The binder covered a mostly helical surface of a RelE/ParE family toxin from a Bacteroidota type II toxin-antitoxin system. That surface combined a hydrophobic patch, a run of acidic and polar side chains, and a basic tip at the C-terminus. All structures and binding outcomes here were predicted from modeled complexes, and none was measured.

Target sequence: MKRLLLTERALDDIQDIYEYSATQWGDKVASDYIQGFEDCFSLLQSNEGLLKINRKISSRFIAYPIQKHILICDIIDDAICILTVRHASMDLMERLRKLEPTLDEEAKALFKRI

Starting antibody Fv: VH: QVQLQESGPGLVKPSETLSLTCAVSGYSVGLFMDWGWIRQPPGKGLEWIGSIDHKGSTEYNPSLKSRVTISVDTSKNQFSLKLSSVTAADTAVYYCAGKYYDLTGFKNWGQGTLVTVSS VL: QSVLTQPPSVSAAPGQKVTISCSGSSSISDKDGFSWYQQLPGTAPKRLIYDDNLRSSGIPDRFSGSKSGTSATLGITGLQTGDEADYYCGTVDSSGNWVFGGGTKLEIK

The two are predicted to dock like this:
């Protein structure tokens, strides 16, 4: 199994998704939705090839759709890094382009100890 | 937004068990975070007591380990601290806190609750 | 006897710069990151810095962190009176147990 790590940004995004979902539909629905992300992470750790069949949004990052969201990922030194979790939207590419330098810095800082 | 709130008796007699609960709102205790207890004697520094992950695995400060139990109740979305055989040296403000990884440190903190150990 | 040693106090004038050191003993892991916490009087600690040099959300860039071996440094520039607080470093030891430094009181004179 590959090591999978999440940046603090990605974990904060997941907390925000939980909070929104819980406000709209209650804690049970929110917990089930977030469990879907954990299940996806386990799947990716055992099946890294699923990331390689997806087209990159940029020269550096992989977009992997899950439920109503998109995981923005990278592979650094044989580890899977979840950089951010974004809602699928029409302006996603523009927003990601603006974030790329920051996401790259956050990923490098998190994995500098690998 | 994740919020943490400590609750429990503010006064505990020597030799008894200090028992505190941390209520977590805005997030599930069973998802992604480790939960910890930190204390601070009046006018002194922070002391880590122990932590628990979402699988129930615990780590305890070696100086306290024989007296500490930390547990999670997912049905109530809470985690708790029990510290047995207390003395005046256990008088402190007790904080609950959450962290994602050791690298992140403790990101979310409760407001703290003073527990006084006195006859 | 703390495995993380901080000076008990530092002081500086408004607008100046200060650094706060956190010196780790040999029992500190060099594979994990340092975090820094501000504690204003009568309040809970607030995380400023994690993983040596990453700022928490909402923390201005006049707060910075760095690490050398098992030791860490918090830098604060453009000091304001509201920065008067206790500051703690934290990390894990080589056995995986969490540890805080003894704390540093910053006085703005």
């Amino acid at each position: 199994m590959k090591r999978l790590l999440l940046t603090e940004r990605a974990l904060d995004d997941i907390q925000d998704i939980y909070e929104y979902s819980a406000t709209q539909w209650g804690d049970k629905v929110a917990s089930d939705y977030i469990q879907g992300f954990e299940d996806c992470f386990s799947l990716l750790q055992s099946n890294e090839g699923l990331l390689k069949i997806n087209r990159k949004i940029s020269s550096r990052f992989i977009a992997y759709p899950i439920q109503k969201h998109i995981l923005i990922c990278d592979i650094i030194d044989d580890a899977i890094c979840i950089l951010t979790v974004r809602h699928a939207s029409m302006d996603l590419m523009e927003r990601l382009r603006k974030l790329e330098p920051t996401l790259d810095e956050e990923a490098k800082a998190l994995f500098k100890r690998i | 937004q994740v919020q943490l709130q400590e609750s429990g008796p503010g006064l505990v007699k020597p030799s008894e068990t200090l028992s505190l609960t941390c209520a977590v709102s805005g997030y599930s205790v069973g998802l992604f975070m480790d939960w910890g207890w930190i204390r601070q004697p009046p006018g002194k520094g922070l002391e880590w007591i122990g932590s628990i992950d979402h699988k129930g695995s615990t780590e305890y400060n070696p100086s306290l380990k024989s007296r500490v139990t930390i547990s999670v109740d997912t049905s109530k979305n809470q985690f708790s601290l029990k510290l047995s055989s207390v003395t005046a040296a256990d008088t402190a403000v007790y904080y609950c806190a959450g962290k994602y990884y050791d690298l992140t440190g403790f990101k979310n903190w409760g407001q703290g609750t003073l527990v006084t150990v006195s006859s | 006897q703390s495995v993380l040693t901080q000076p008990p106090s530092v002081s500086a004038a408004p607008g100046q710069k200060v650094t706060i050191s956190c010196s780790g003993s040999s029992s500190i892991s060099d594979k994990d990151g340092f975090s820094w916490y501000q504690q204003l009087p009568g309040t809970a600690p607030k995380r400023l810095i994690y993983d040596d040099n990453l700022r928490s959300s909402g923390i201005p860039d006049r707060f910075s962190g760095s690490k050398s071996g098992t030791s860490a440094t918090l830098g604060i520039t453009g000091l304001q009176t509201g920065d008067e607080a206790d500051y703690y470093c934290g990390t894990v030891d080589s056995s995986g147990n969490w540890v805080f430094g003894g704390g540093t009181k910053l006085e703005i004179k």

Numbering is sequential along each chain; binder residues are marked VH or VL, and unmarked residues belong to the target. Initially, VH Phe32 lay against Leu11, Ile14, Ile34, Glu38 and Phe41. VH Tyr100, VH Lys107 and VL Arg47 met the acidic pair Glu8 and Asp12, while VL Asp51 and VL Asp52 faced the basic tip. Each step was made on, and compared with, the best design so far, called the baseline.

Step 1, VL D32T/G33L/D51G, came out behind in the prediction. VL Leu33 gained packing against Lys112 and Arg113, and VL position 32 stayed peripheral. VL Gly51, however, gave up a salt bridge to Arg113 and a backbone hydrogen bond to Lys112, which may have outweighed the new packing.

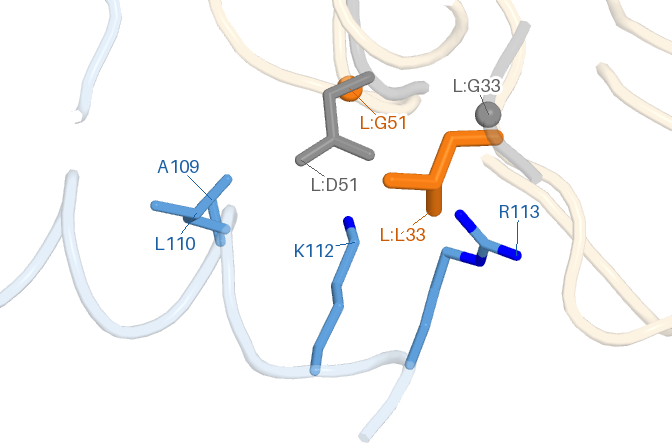
VL D51G and G33L near Lys112 and Arg113, with old side chains gray, new ones orange and target residues blue. Each close-up shows one of several predicted models, with close polar atoms joined by dashes; the text counts only contacts that most of the models share.

Step 2, VH L31D/Y100I with VL K31S, gave a large predicted loss. No reliable complex emerged, leaving only the old contacts as clues. Aspartate put a charge where VH Leu31 had touched Tyr18 and Ile34, and isoleucine could not supply VH Tyr100's hydrogen bonds to Asp12 and Gln15. Either could have hurt; VL Lys31 had only grazed Arg113.

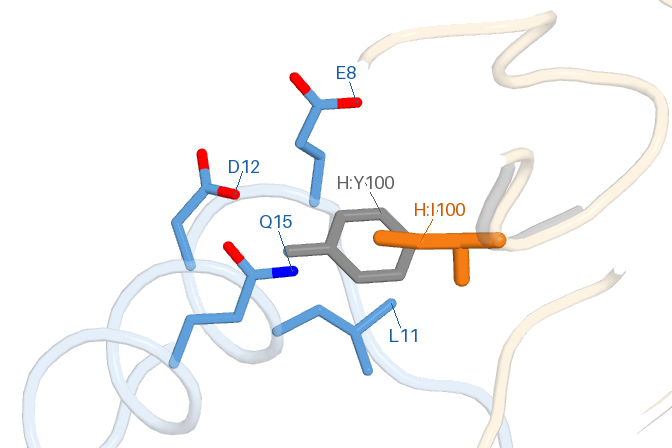
VH Y100I laid onto the earlier pose, with Glu8, Leu11, Asp12 and Gln15.

In step 3, VL K31Q left the prediction about level. Lysine and glutamine both merely brushed Arg113, suggesting that this charge mattered little. The substitution was not kept.

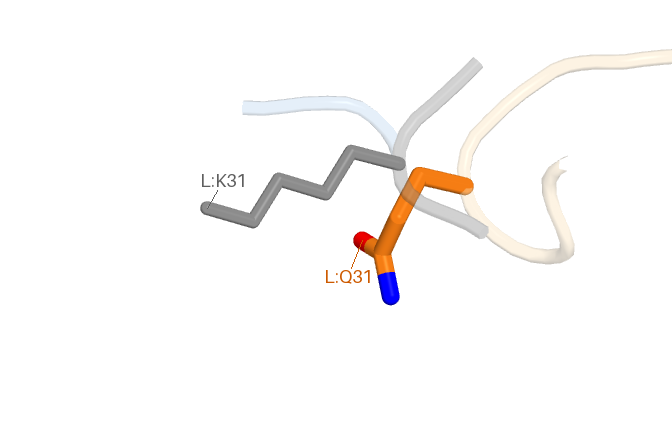
VL K31Q, with no target residue near enough to draw.

Step 4, VH K107R, fell far behind in the prediction. The lysine had rested against Glu8 and formed a salt bridge with Asp12, whereas the variant could not be placed reliably. Arginine preserves the charge, so its larger, flatter tip may have fitted poorly.

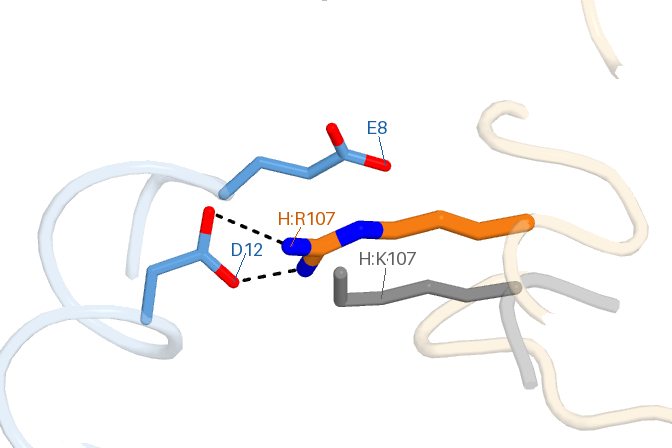
VH K107R beside Glu8 and Asp12.

Step 5, VH L103V, brought a predicted gain and became the baseline. Leucine had leaned on Arg113; the shorter valine met Glu8 instead. Nearby, VH Tyr100 added packing on Asp12, VH Tyr101 shifted from Leu11 to Leu6, and VH Asp102 hydrogen-bonded to the Leu6 backbone, although VL Asp51 lost its bond to Lys112. The smaller, beta-branched residue may have seated CDR-H3 better.

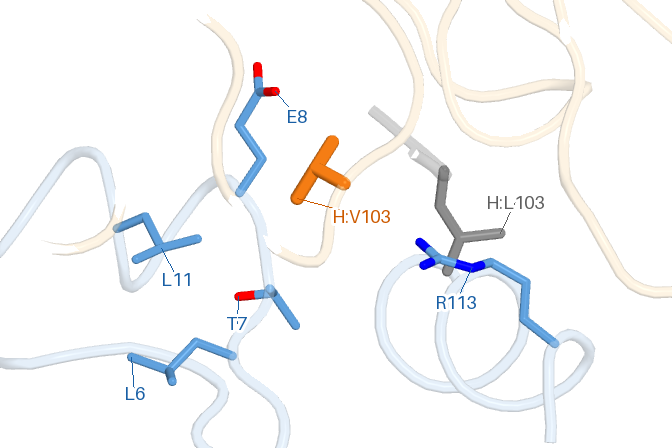
VH L103V near Glu8 and Arg113, with the old binder laid onto the new pose.

Step 6 combined VH S28W/D102Y with VL K31W, for a large predicted loss. VH Trp28 kept Tyr18 and reached Ser31, but neighboring VH Tyr27 lost Tyr18. VH Tyr102 lay against Leu5 and Leu6 without the aspartate's hydrogen bonds, while VL Trp31 remained marginal. The added bulk perhaps disturbed better contacts than it made.

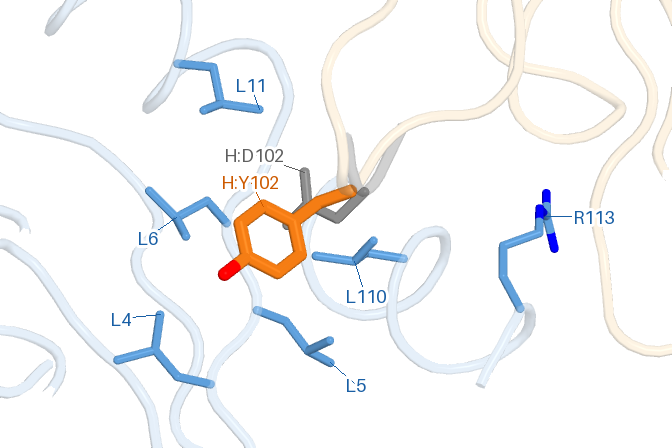
VH D102Y near Leu5, Leu6 and Arg113.

In step 7, VH Y27E/V103I with VL Y50R came out far behind in the prediction. The variant had no dependable pose. It removed the rings of VH Tyr27, which had covered Gln15 and Tyr18, and VL Tyr50, which had flanked Glu8 alongside VH Val103. Lost aromatic packing was one plausible cause.

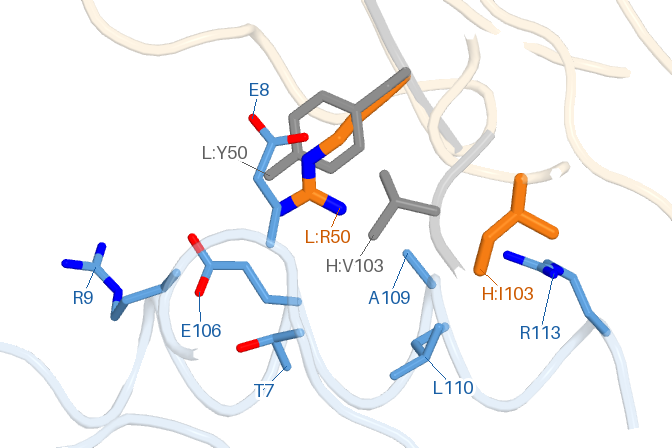
VH V103I and VL Y50R laid onto the earlier pose, near Glu8, Ala109 and Arg113.

Step 8, VH K107P, produced a large predicted loss. Proline kept neither the Asp12 salt bridge nor the Glu8 contact, and VH Asp102 lost its packing on Leu6. Taken with the arginine result, this suggested a need for lysine's shape as well as its charge.

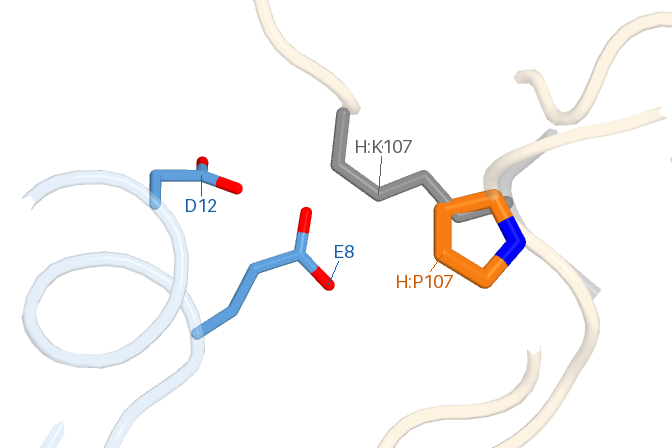
VH K107P beside Glu8 and Asp12.

Step 9, VH Y27V/L31K with VL Y50T, also landed far behind in the prediction. Its placement was too uncertain to read new contacts. Shrinking both tyrosines probably sacrificed packing on Gln15, Tyr18 and Glu8, and VH Lys31 brought charge to a position that had faced hydrophobic Ile34.

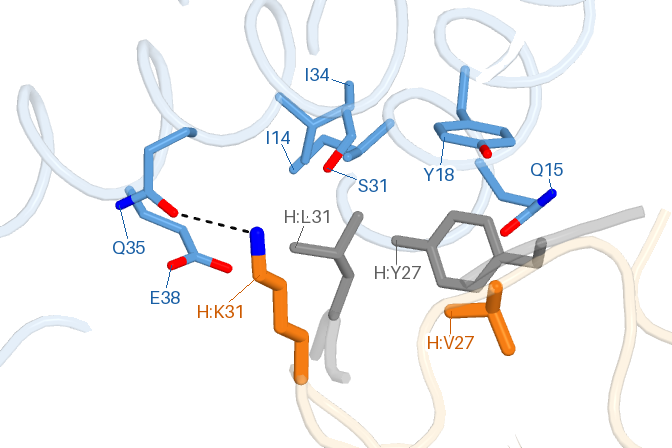
VH L31K and Y27V near Gln15, Tyr18 and Ile34.

For step 10, VH M33N with VL Y50H/L54Y, the result was a predicted loss. VL His50 added a hydrogen bond to Glu8 and VL Tyr54 one to the Glu105 backbone, while VH Asn33 lost a faint contact with Gln15. Elsewhere, VL Asp51's salt bridge to Arg113 and VH Tyr100's packing on Asp12 disappeared. The new hydrogen bonds apparently did not compensate.

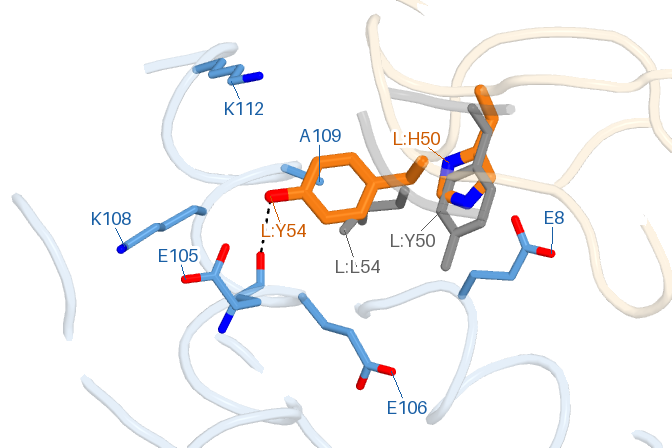
VL L54Y and Y50H near Glu8, Glu105 and Ala109.

Step 11, VH K99Q/D102I/T104S, trailed the baseline in the prediction. VH Ile102 retained the backbone hydrogen bond to Arg113 but traded the aspartate's Leu6 contacts for packing on Leu5. The other two positions had little or no target contact before or after, though they could have influenced loop shape.

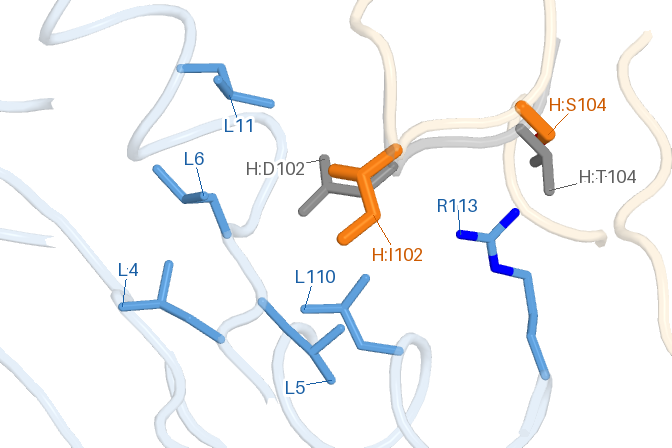
VH D102I and T104S near Leu5, Leu6 and Arg113.

Step 12, VH L31F with VL G33L/N53S, came out ahead in the prediction, and all three substitutions were carried forward. VH Phe31 left Tyr18, kept Ile34 and spread its ring over Ser31 and Gln35. At two previously marginal positions, VL Leu33 lay against the long side chains of Lys112 and Arg113, and VL Ser53 hydrogen-bonded to Lys112. Some packing on Leu6 and Glu106 was lost. No substitution could be credited alone, but unlike in step 1, VL Leu33 arrived with VL Asp51 intact.

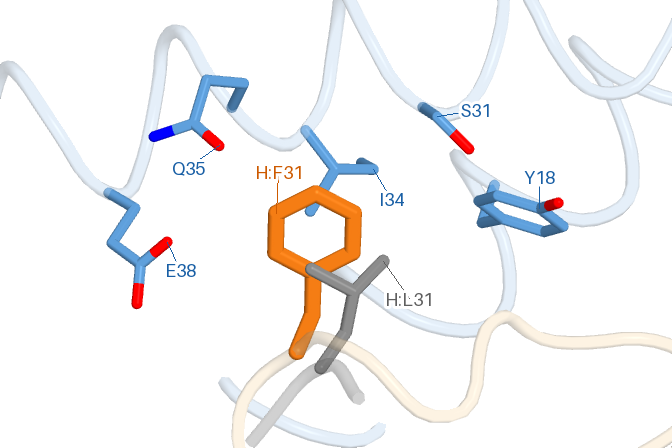
VH L31F among Tyr18, Ser31, Ile34 and Gln35.

Step 13, VH D102G, made no clear difference to the prediction and was not adopted. By then the aspartate held Arg113 only through a backbone hydrogen bond, which glycine preserved, so the side chain seemed dispensable.

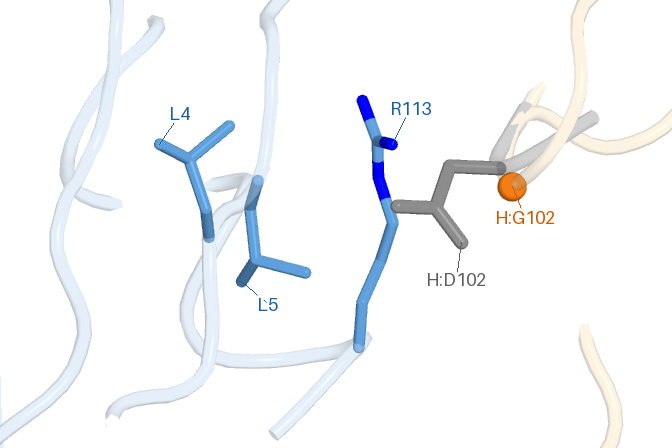
VH D102G near Leu4, Leu5 and Arg113.

Step 14, VH G26N/F31L/K107S, led to a large predicted loss. VH Asn26 gained packing on Glu19, but VH Leu31 surrendered Ser31 and Gln35 for Tyr18, and VH Ser107 lost the Asp12 salt bridge. Given the earlier single substitutions, the missing lysine was a likely contributor.

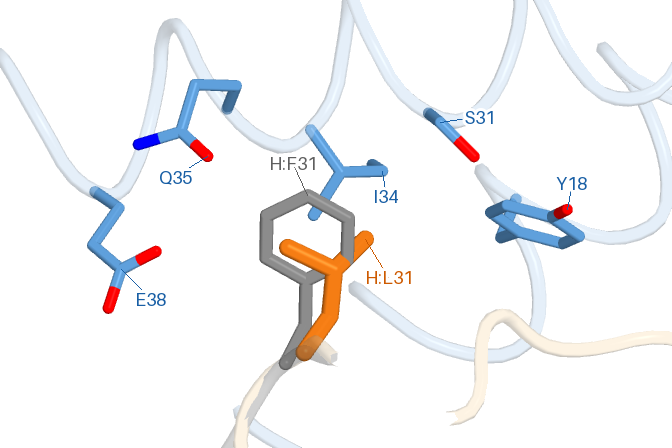
VH F31L among Tyr18, Ser31, Ile34 and Gln35.

In step 15, VH Y101I/D102G with VL L54M yielded a predicted gain and became the baseline. VH position 101 went from grazing Leu6 to grazing Leu11, VH Gly102 kept the bond to Arg113, and VL Met54 covered Ala109 as leucine had. These contacts did not explain the gain. Since glycine alone had been neutral, the other substitutions or the combination presumably mattered.

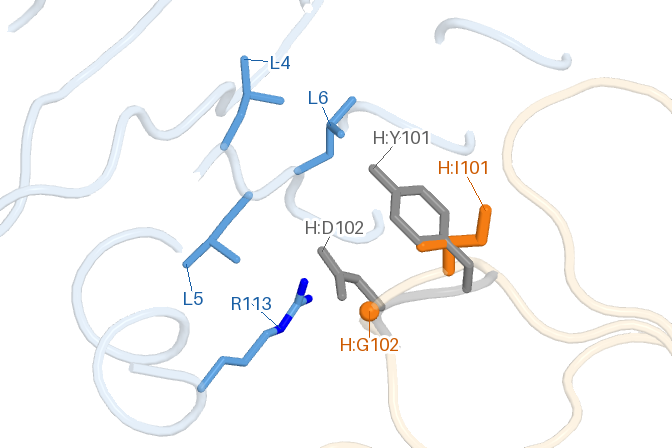
VH D102G and Y101I near Leu5, Leu6 and Arg113.

Step 16, VH G26S/Y100H with VL Y50F, roughly tied in the prediction and was not kept. VH His100 retained the Leu11 contact and Asp12 hydrogen bond, though it lost Glu8 and only packed against Gln15. VH Ser26 reached Glu19, and VL Phe50 still met Glu8, hinting that the ring mattered more there than the hydroxyl.

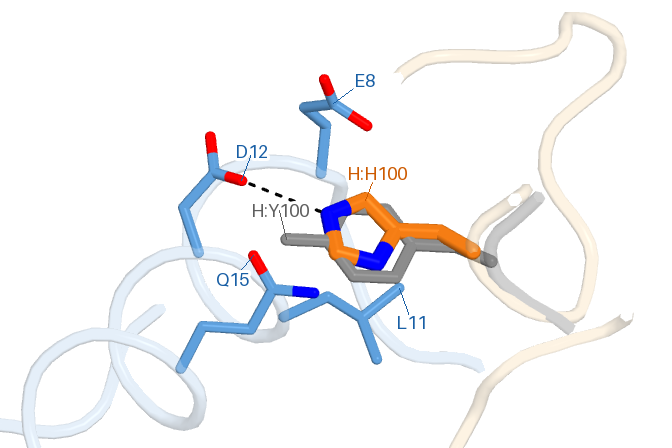
VH Y100H with Glu8, Leu11, Asp12 and Gln15.

With VH M33Y in step 17, the prediction was essentially unchanged, and the baseline stood. Tyrosine hydrogen-bonded to Gln15 where methionine had made no lasting contact. Such a bond may only repay the cost of displacing water.

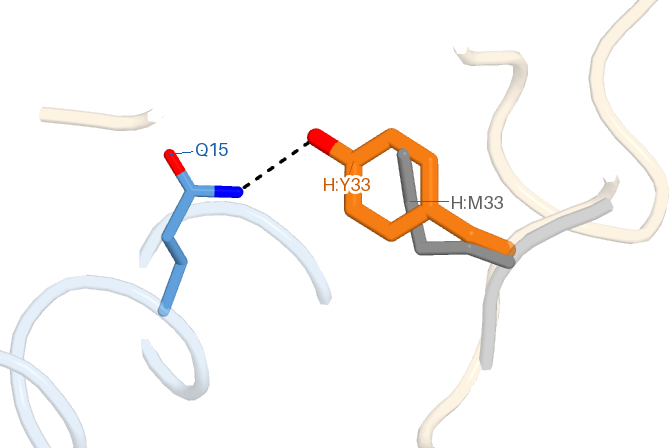
VH M33Y beside Gln15.

The best design was that of step 15, far ahead of the start in the prediction and with a confidently modeled interface. It carried VH L31F/Y101I/D102G/L103V and VL G33L/N53S/L54M.

Final sequences: VH: QVQLQESGPGLVKPSETLSLTCAVSGYSVGFFMDWGWIRQPPGKGLEWIGSIDHKGSTEYNPSLKSRVTISVDTSKNQFSLKLSSVTAADTAVYYCAGKYIGVTGFKNWGQGTLVTVSS VL: QSVLTQPPSVSAAPGQKVTISCSGSSSISDKDLFSWYQQLPGTAPKRLIYDDSMRSSGIPDRFSGSKSGTSATLGITGLQTGDEADYYCGTVDSSGNWVFGGGTKLEIK

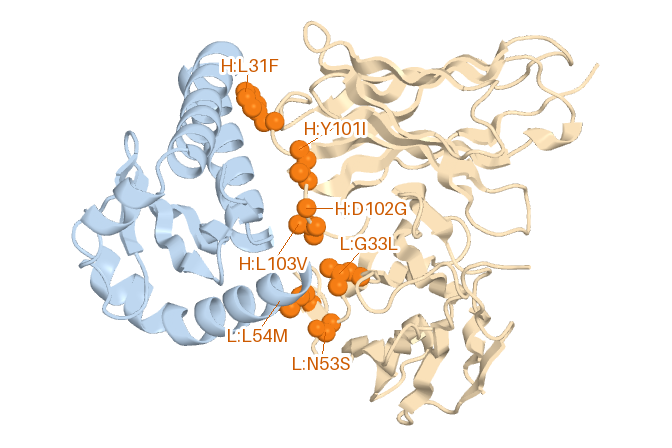
The final complex, with the target pale blue, the binder pale orange and side chains changed from the start as orange spheres.

On the hydrophobic patch and its rim, the predictions favored aromatic residues: VH Phe31 at Ile34, VH Tyr27 at Gln15 and Tyr18, and the central but never varied VH Phe32. Along the acidic run, they favored lysine specifically at VH 107, a hydrogen-bonding ring at VH 100, and a ring at VL 50, with VL Arg47 pairing with Glu8. Valine was preferred to leucine at VH 103, and VH 102 needed only its backbone. At the basic tip, the favored combination was acidic VL Asp51, nonpolar VL Leu33 and small, polar VL Ser53. Changes to avoid were replacing VH Lys107 and, on the weaker evidence of combined substitutions, putting charge at VH 31, removing the interface rings, adding bulk at VH 102 or breaking the salt bridge between VL Asp51 and Arg113.